The target is a Fis family transcriptional regulator from Gammaproteobacteria, possibly just one domain of it. Its binding site spans a helix, neighboring strands and a loop.

Target sequence: MKKTHKKIDNQLRQALTNACEEIKDNIEEFAWLTHQVNFEQFPQSLRVSCYFSNSSSLLDATNSGTCAAIGQIIKVHLSKIAITKFDDSKQITFNSED

The starting design is a helical minibinder of 82 residues: MTVEEFFEYAKEDGFDKDKIAKRLIKEYAGKDPEAFAEHLLNVLRINAGSSSPKFKEAFDNMSKDEIKDYAKKHYDEVLANQ

Each step alters the best design so far, called the parent. All structures and outcomes are computed, and none is measured by experiment.

## Step 1

Does F15E + R23K + Y28T strengthen or weaken the complex?

Prediction: Weakens it greatly. In the parent, loop residue Phe15 lies against the target's Trp32. On helix 2, Arg23 meets the target's Tyr51 and Ser96, while Tyr28 meets its Thr34, Gln36 and Ser49. The variant has no reliable placement, so no single change can be blamed.

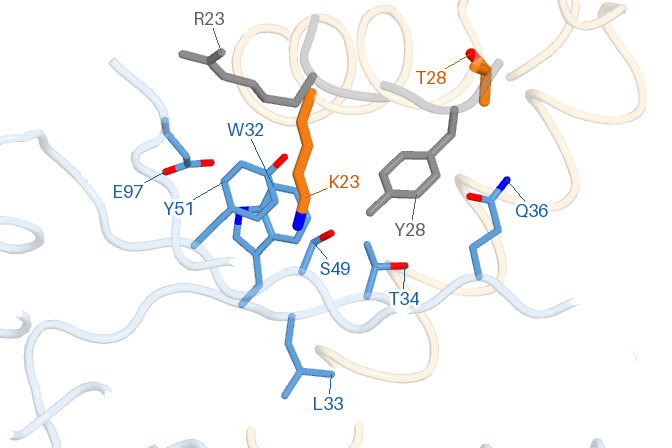
R23K + Y28T overlaid near target Thr34, Ser49 and Tyr51, with old side chains gray, new ones orange and target residues blue. Dashes in these pictures mark polar contacts in a single prediction; the discussion ignores those that don't recur across predictions.

## Step 2

What's F15L + N42H + V43P likely to do to binding?

Prediction: Likely diminish it sharply. On helix 3, the parent's Asn42 hydrogen-bonds to target Thr34 and His35, and Val43 rests on target Trp32 and Thr34. Proline may disrupt this helix, but no dependable pose emerges to confirm that.

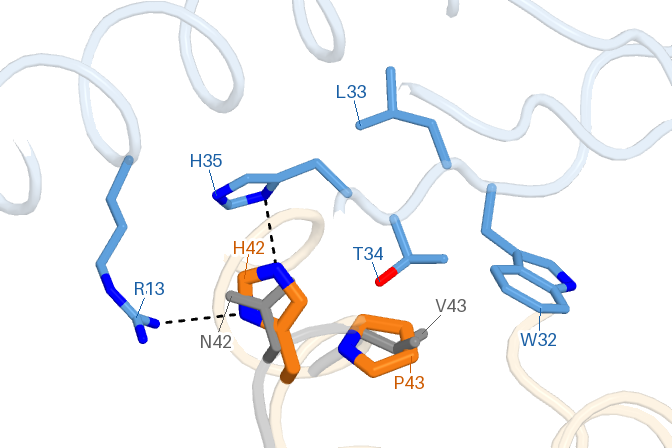
N42H + V43P beside target Trp32, Thr34 and His35.

## Step 3

E27K + V43L: good idea or bad idea for binding?

Prediction: Bad idea; binding drops steeply. The parent's Glu27, on helix 2, only grazes target Tyr51. The variant's placement is uncertain, and either the charge reversal or crowding by leucine could be responsible.

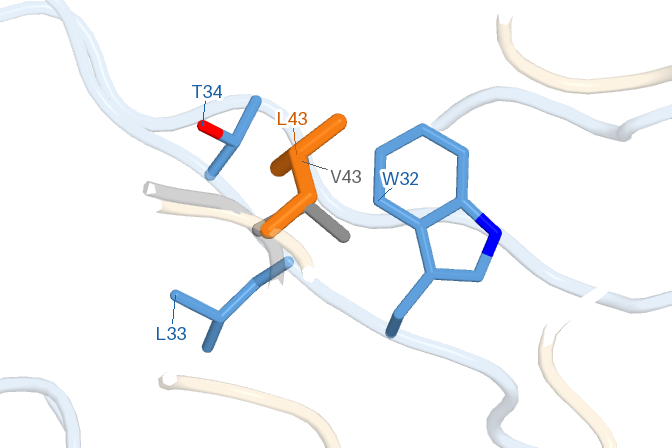
V43L overlaid near target Trp32, Leu33 and Thr34.

## Step 4

Does R23Y + E27V strengthen or weaken the complex?

Prediction: Weakens it greatly. Binder Tyr23 still lies against target Tyr51 but lacks arginine's hydrogen bond to the target's Ser96 backbone. Val27, like the glutamate, just brushes that tyrosine. The missing bond may contribute, though neither change is tested alone.

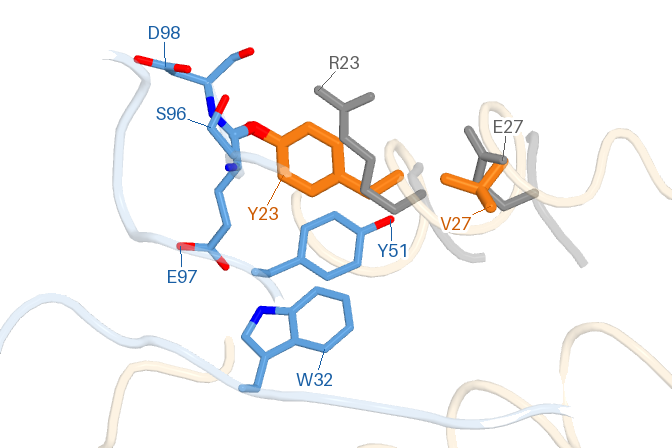
R23Y + E27V near target Tyr51 and Ser96.

## Step 5

What's N42D likely to do to binding?

Prediction: Likely diminish it. Binder Asp42 forms a salt bridge with target Arg13 but gives up the hydrogen bonds to target Thr34 and His35. Asparagine both donates and accepts hydrogen bonds, whereas aspartate only accepts, which may suit this strand less well.

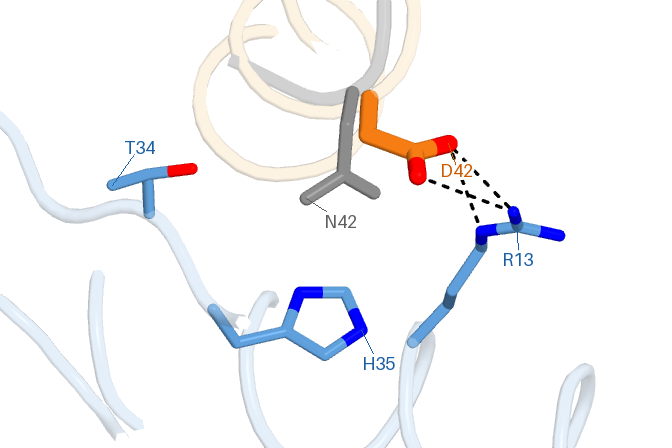
N42D among target Arg13, Thr34 and His35.

## Step 6

N47I: good idea or bad idea for binding?

Prediction: Bad idea; binding plunges. The parent's Asn47, on helix 3, touches target Trp32 and hydrogen-bonds to the target's Leu33 backbone. Isoleucine's side chain cannot make that bond, which may explain why the variant finds no convincing pose.

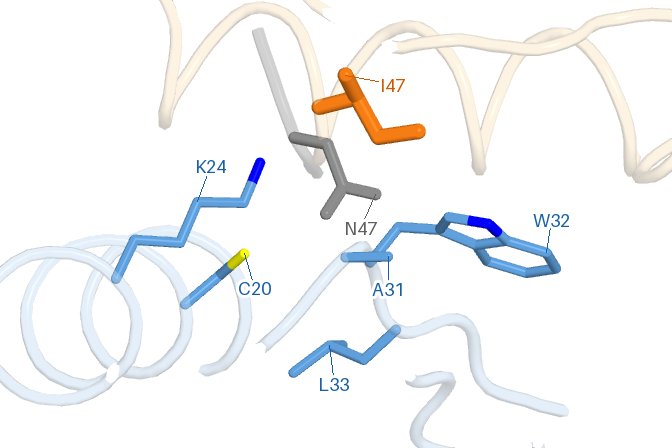
N47I overlaid near target Trp32 and Leu33.

## Step 7

Does R23N strengthen or weaken the complex?

Prediction: Strengthens it. Binder Asn23 keeps the contact with target Tyr51, adds one with target Trp32, and hydrogen-bonds to the target backbone at Glu97 instead of Ser96. The shorter amide seems to fit between the rings while still reaching the loop. This variant becomes the parent.

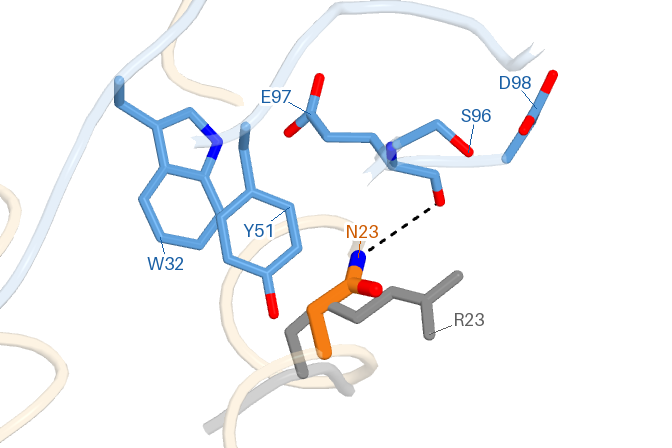
R23N near target Trp32, Tyr51, Ser96 and Glu97.

## Step 8

What's V43K likely to do to binding?

Prediction: Likely diminish it sharply. A long, charged side chain replaces the compact valine that sits on target Trp32 and Thr34. No trustworthy pose results, but burying a charge there would plausibly be costly.

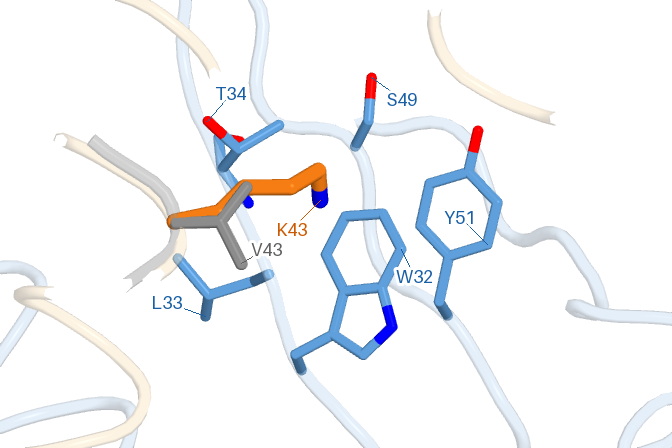
V43K overlaid near target Trp32 and Thr34.

## Step 9

G49F + S50V: good idea or bad idea for binding?

Prediction: Bad idea; binding drops. On helix 3, Phe49 leans on target Thr17, which glycine only skimmed. Val50 touches target Cys20, Glu21 and Lys24 but cannot keep serine's hydrogen bond to that lysine. Binder Asn23 also leaves target Trp32. The added bulk apparently fails to repay these losses.

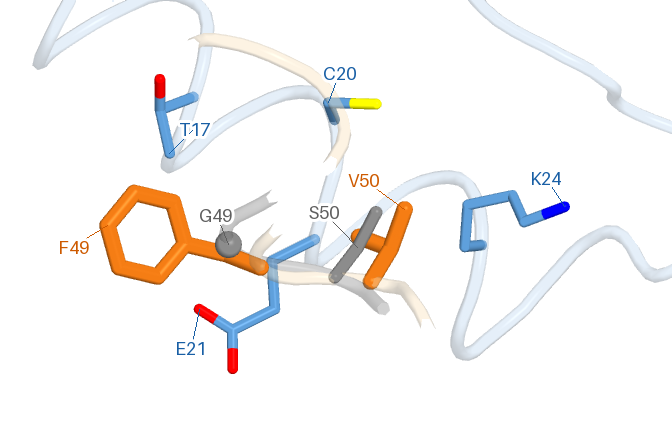
G49F + S50V facing target Thr17, Cys20, Glu21 and Lys24.

## Step 10

Does F15Y + N42D + I46H strengthen or weaken the complex?

Prediction: Weakens it greatly. Binder Tyr15 trades target Trp32 for a hydrogen bond to target Lys24, and Asp42 again turns to target Arg13. His46, on helix 3, keeps isoleucine's contacts with target Leu16 and Leu33 and adds Cys20, but brings a polar ring to a greasy patch. Binder Asn23 loses its backbone bond and Val43 leaves target Thr34, so the damage may be shared.

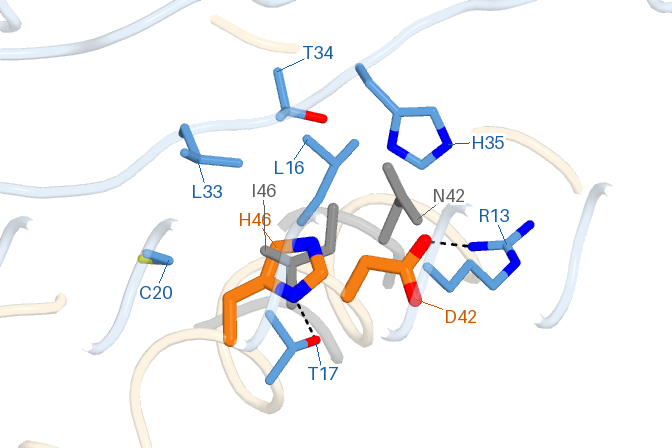
N42D + I46H near target Arg13, Leu16 and Leu33.

## Step 11

What's I46V likely to do to binding?

Prediction: Likely diminish it sharply. Binder Val46 retains target Leu16 and the backbone hydrogen bond to target Thr17, but no longer reaches target Leu33. Binder Asn42 also loses its bonds to target Thr34 and His35. One extra carbon apparently helps seat helix 3 against the strand.

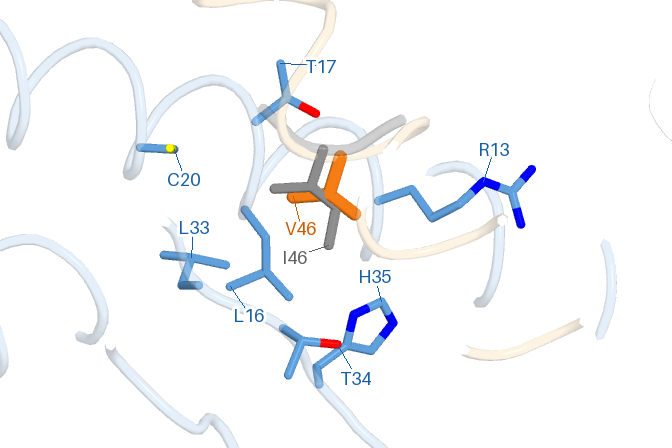
I46V near target Leu16, Thr17 and Leu33.

## Step 12

N23R + N42S + D60Y: good idea or bad idea for binding?

Prediction: Bad idea; binding drops. The binder shifts, and Arg23 forms a salt bridge with target Glu21 in place of asparagine's contacts. Ser42 makes only glancing contacts, without the bonds to target Thr34 and His35. Position 60, on helix 4, has no lasting target contact either way. Losing both amides probably loosens the original pose.

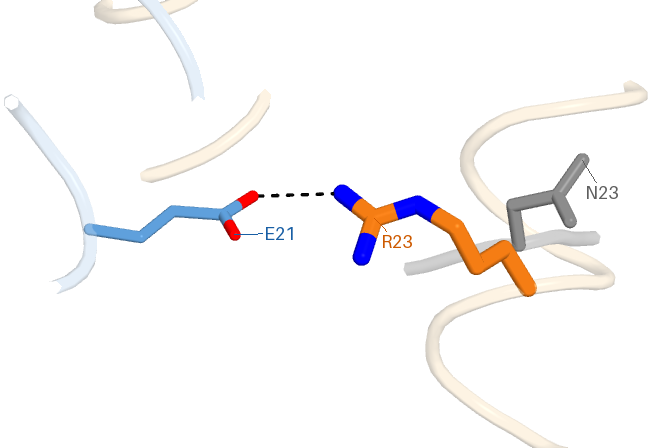
N23R, overlaid with the parent, beside target Glu21.

## Step 13

Does F15L + H39Q + H74L strengthen or weaken the complex?

Prediction: Strengthens it. Binder Leu15 preserves the contact with target Trp32. On helix 3, His39 merely rested on target Gln36, whereas Gln39 hydrogen-bonds to target Thr34 and the His35 backbone. Position 74, on helix 5, makes no steady target contact. The new bonds are a plausible cause, though not isolated. All three changes carry forward.

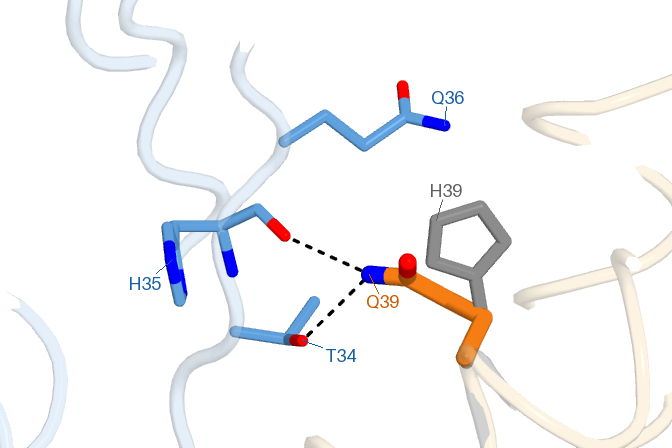
H39Q beside target Thr34, His35 and Gln36.

## Step 14

What's G30M likely to do to binding?

Prediction: Likely enhance it. Met30, in a binder loop, only brushes target Gln36, where glycine had no regular contact. However, binder Gln39 now touches and hydrogen-bonds to that glutamine, and Tyr28 regains its bond to target Ser49. Methionine may act indirectly by steadying these residues. It stays in the parent.

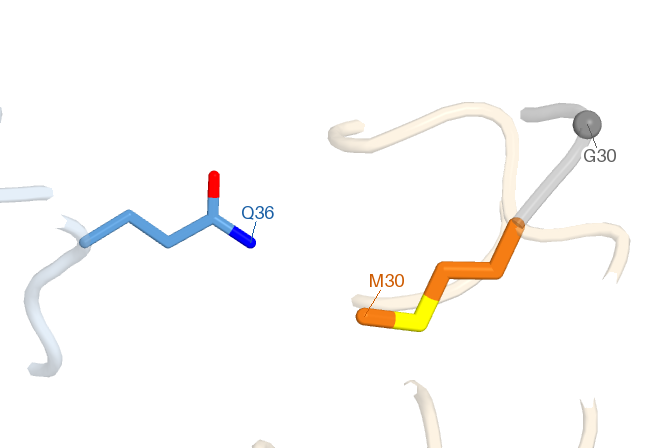
G30M near target Gln36.

## Step 15

M30H + Q39S + V43F: good idea or bad idea for binding?

Prediction: Bad idea; binding drops steeply. The binder moves to another surface, with His30 and Ser39 near target Asn63, and Phe43 on target Ala68, Ala69 and Gln72. The hydrogen bonds from binder positions 39 and 42 to the strand vanish. Phenylalanine may be too large for valine's place and serine too short for glutamine's.

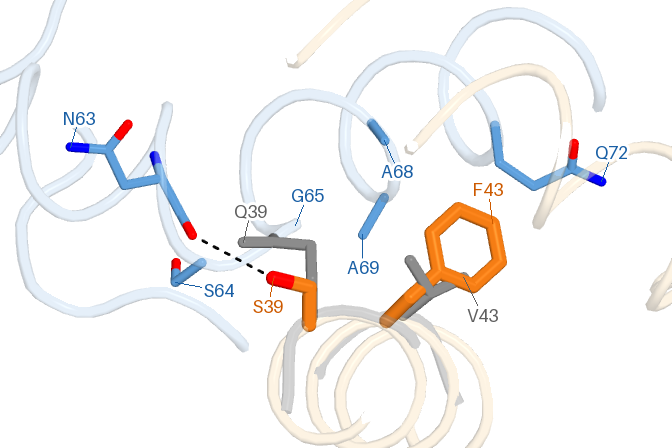
Q39S + V43F, overlaid with the parent, near target Asn63, Ala68 and Gln72.

## Step 16

Does S50A + F55L strengthen or weaken the complex?

Prediction: Strengthens it. Binder Ala50 stays against target Cys20 and Glu21 while giving up serine's bond to target Lys24, and Asn23 returns to target Trp32. Position 55, on helix 4, has no consistent target contact. Alanine's small size and preference for helices may help, but the contacts do not settle which change matters. Both are kept.

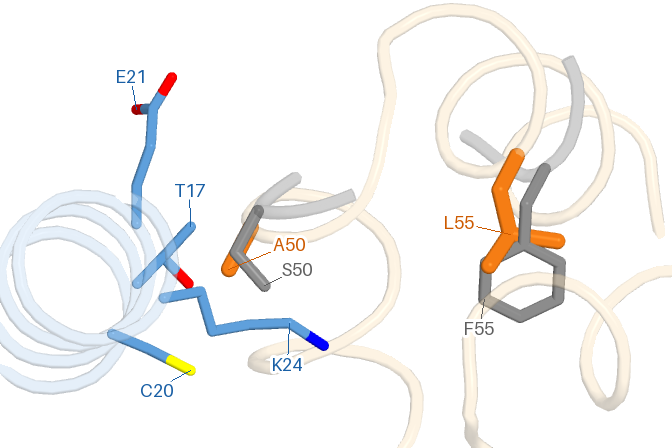
S50A + F55L with target Cys20, Glu21 and Lys24.

## The resulting design

The best design carries F15L + R23N + G30M + H39Q + S50A + F55L + H74L. It is predicted to bind far better than the start, with a confidently modelled interface.

Final sequence: MTVEEFFEYAKEDGLDKDKIAKNLIKEYAMKDPEAFAEQLLNVLRINAGASSPKLKEAFDNMSKDEIKDYAKKLYDEVLANQ

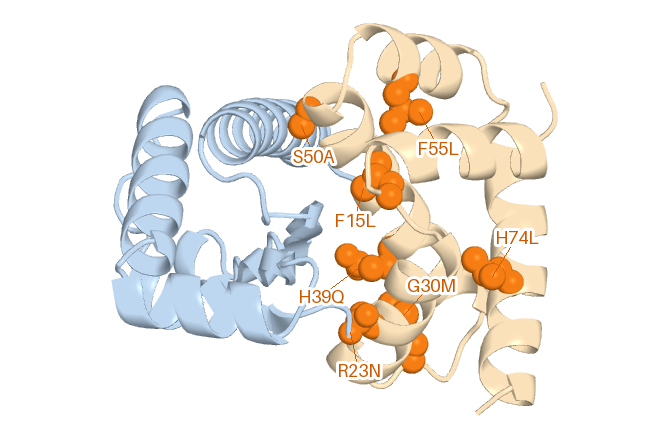
The whole complex, with the target pale blue, the binder pale orange and the changed side chains as orange spheres.

## What this target wants

The predictions favor nonpolar cover for target Trp32, supplied by binder Leu15, Ile20, Leu24 and a compact Val43, along with Ile46 reaching both target Leu16 and Leu33.

Around this core they favor neutral amides. Binder Gln39, Asn42 and Asn47 hydrogen-bond along the target strand from Leu33 to Gln36, while Asn23 reaches the target's Glu97 backbone. Binder Glu27 and Tyr28 add bonds to target Ser49. At the edges, methionine suits binder position 30, and a small residue appears to suit position 50.

The predictions argue against putting charge at binder position 43, and probably extra bulk or proline too. They also disfavor shortening Ile46, making position 47 hydrophobic, or trading Asn42's hydrogen bonds for a salt bridge.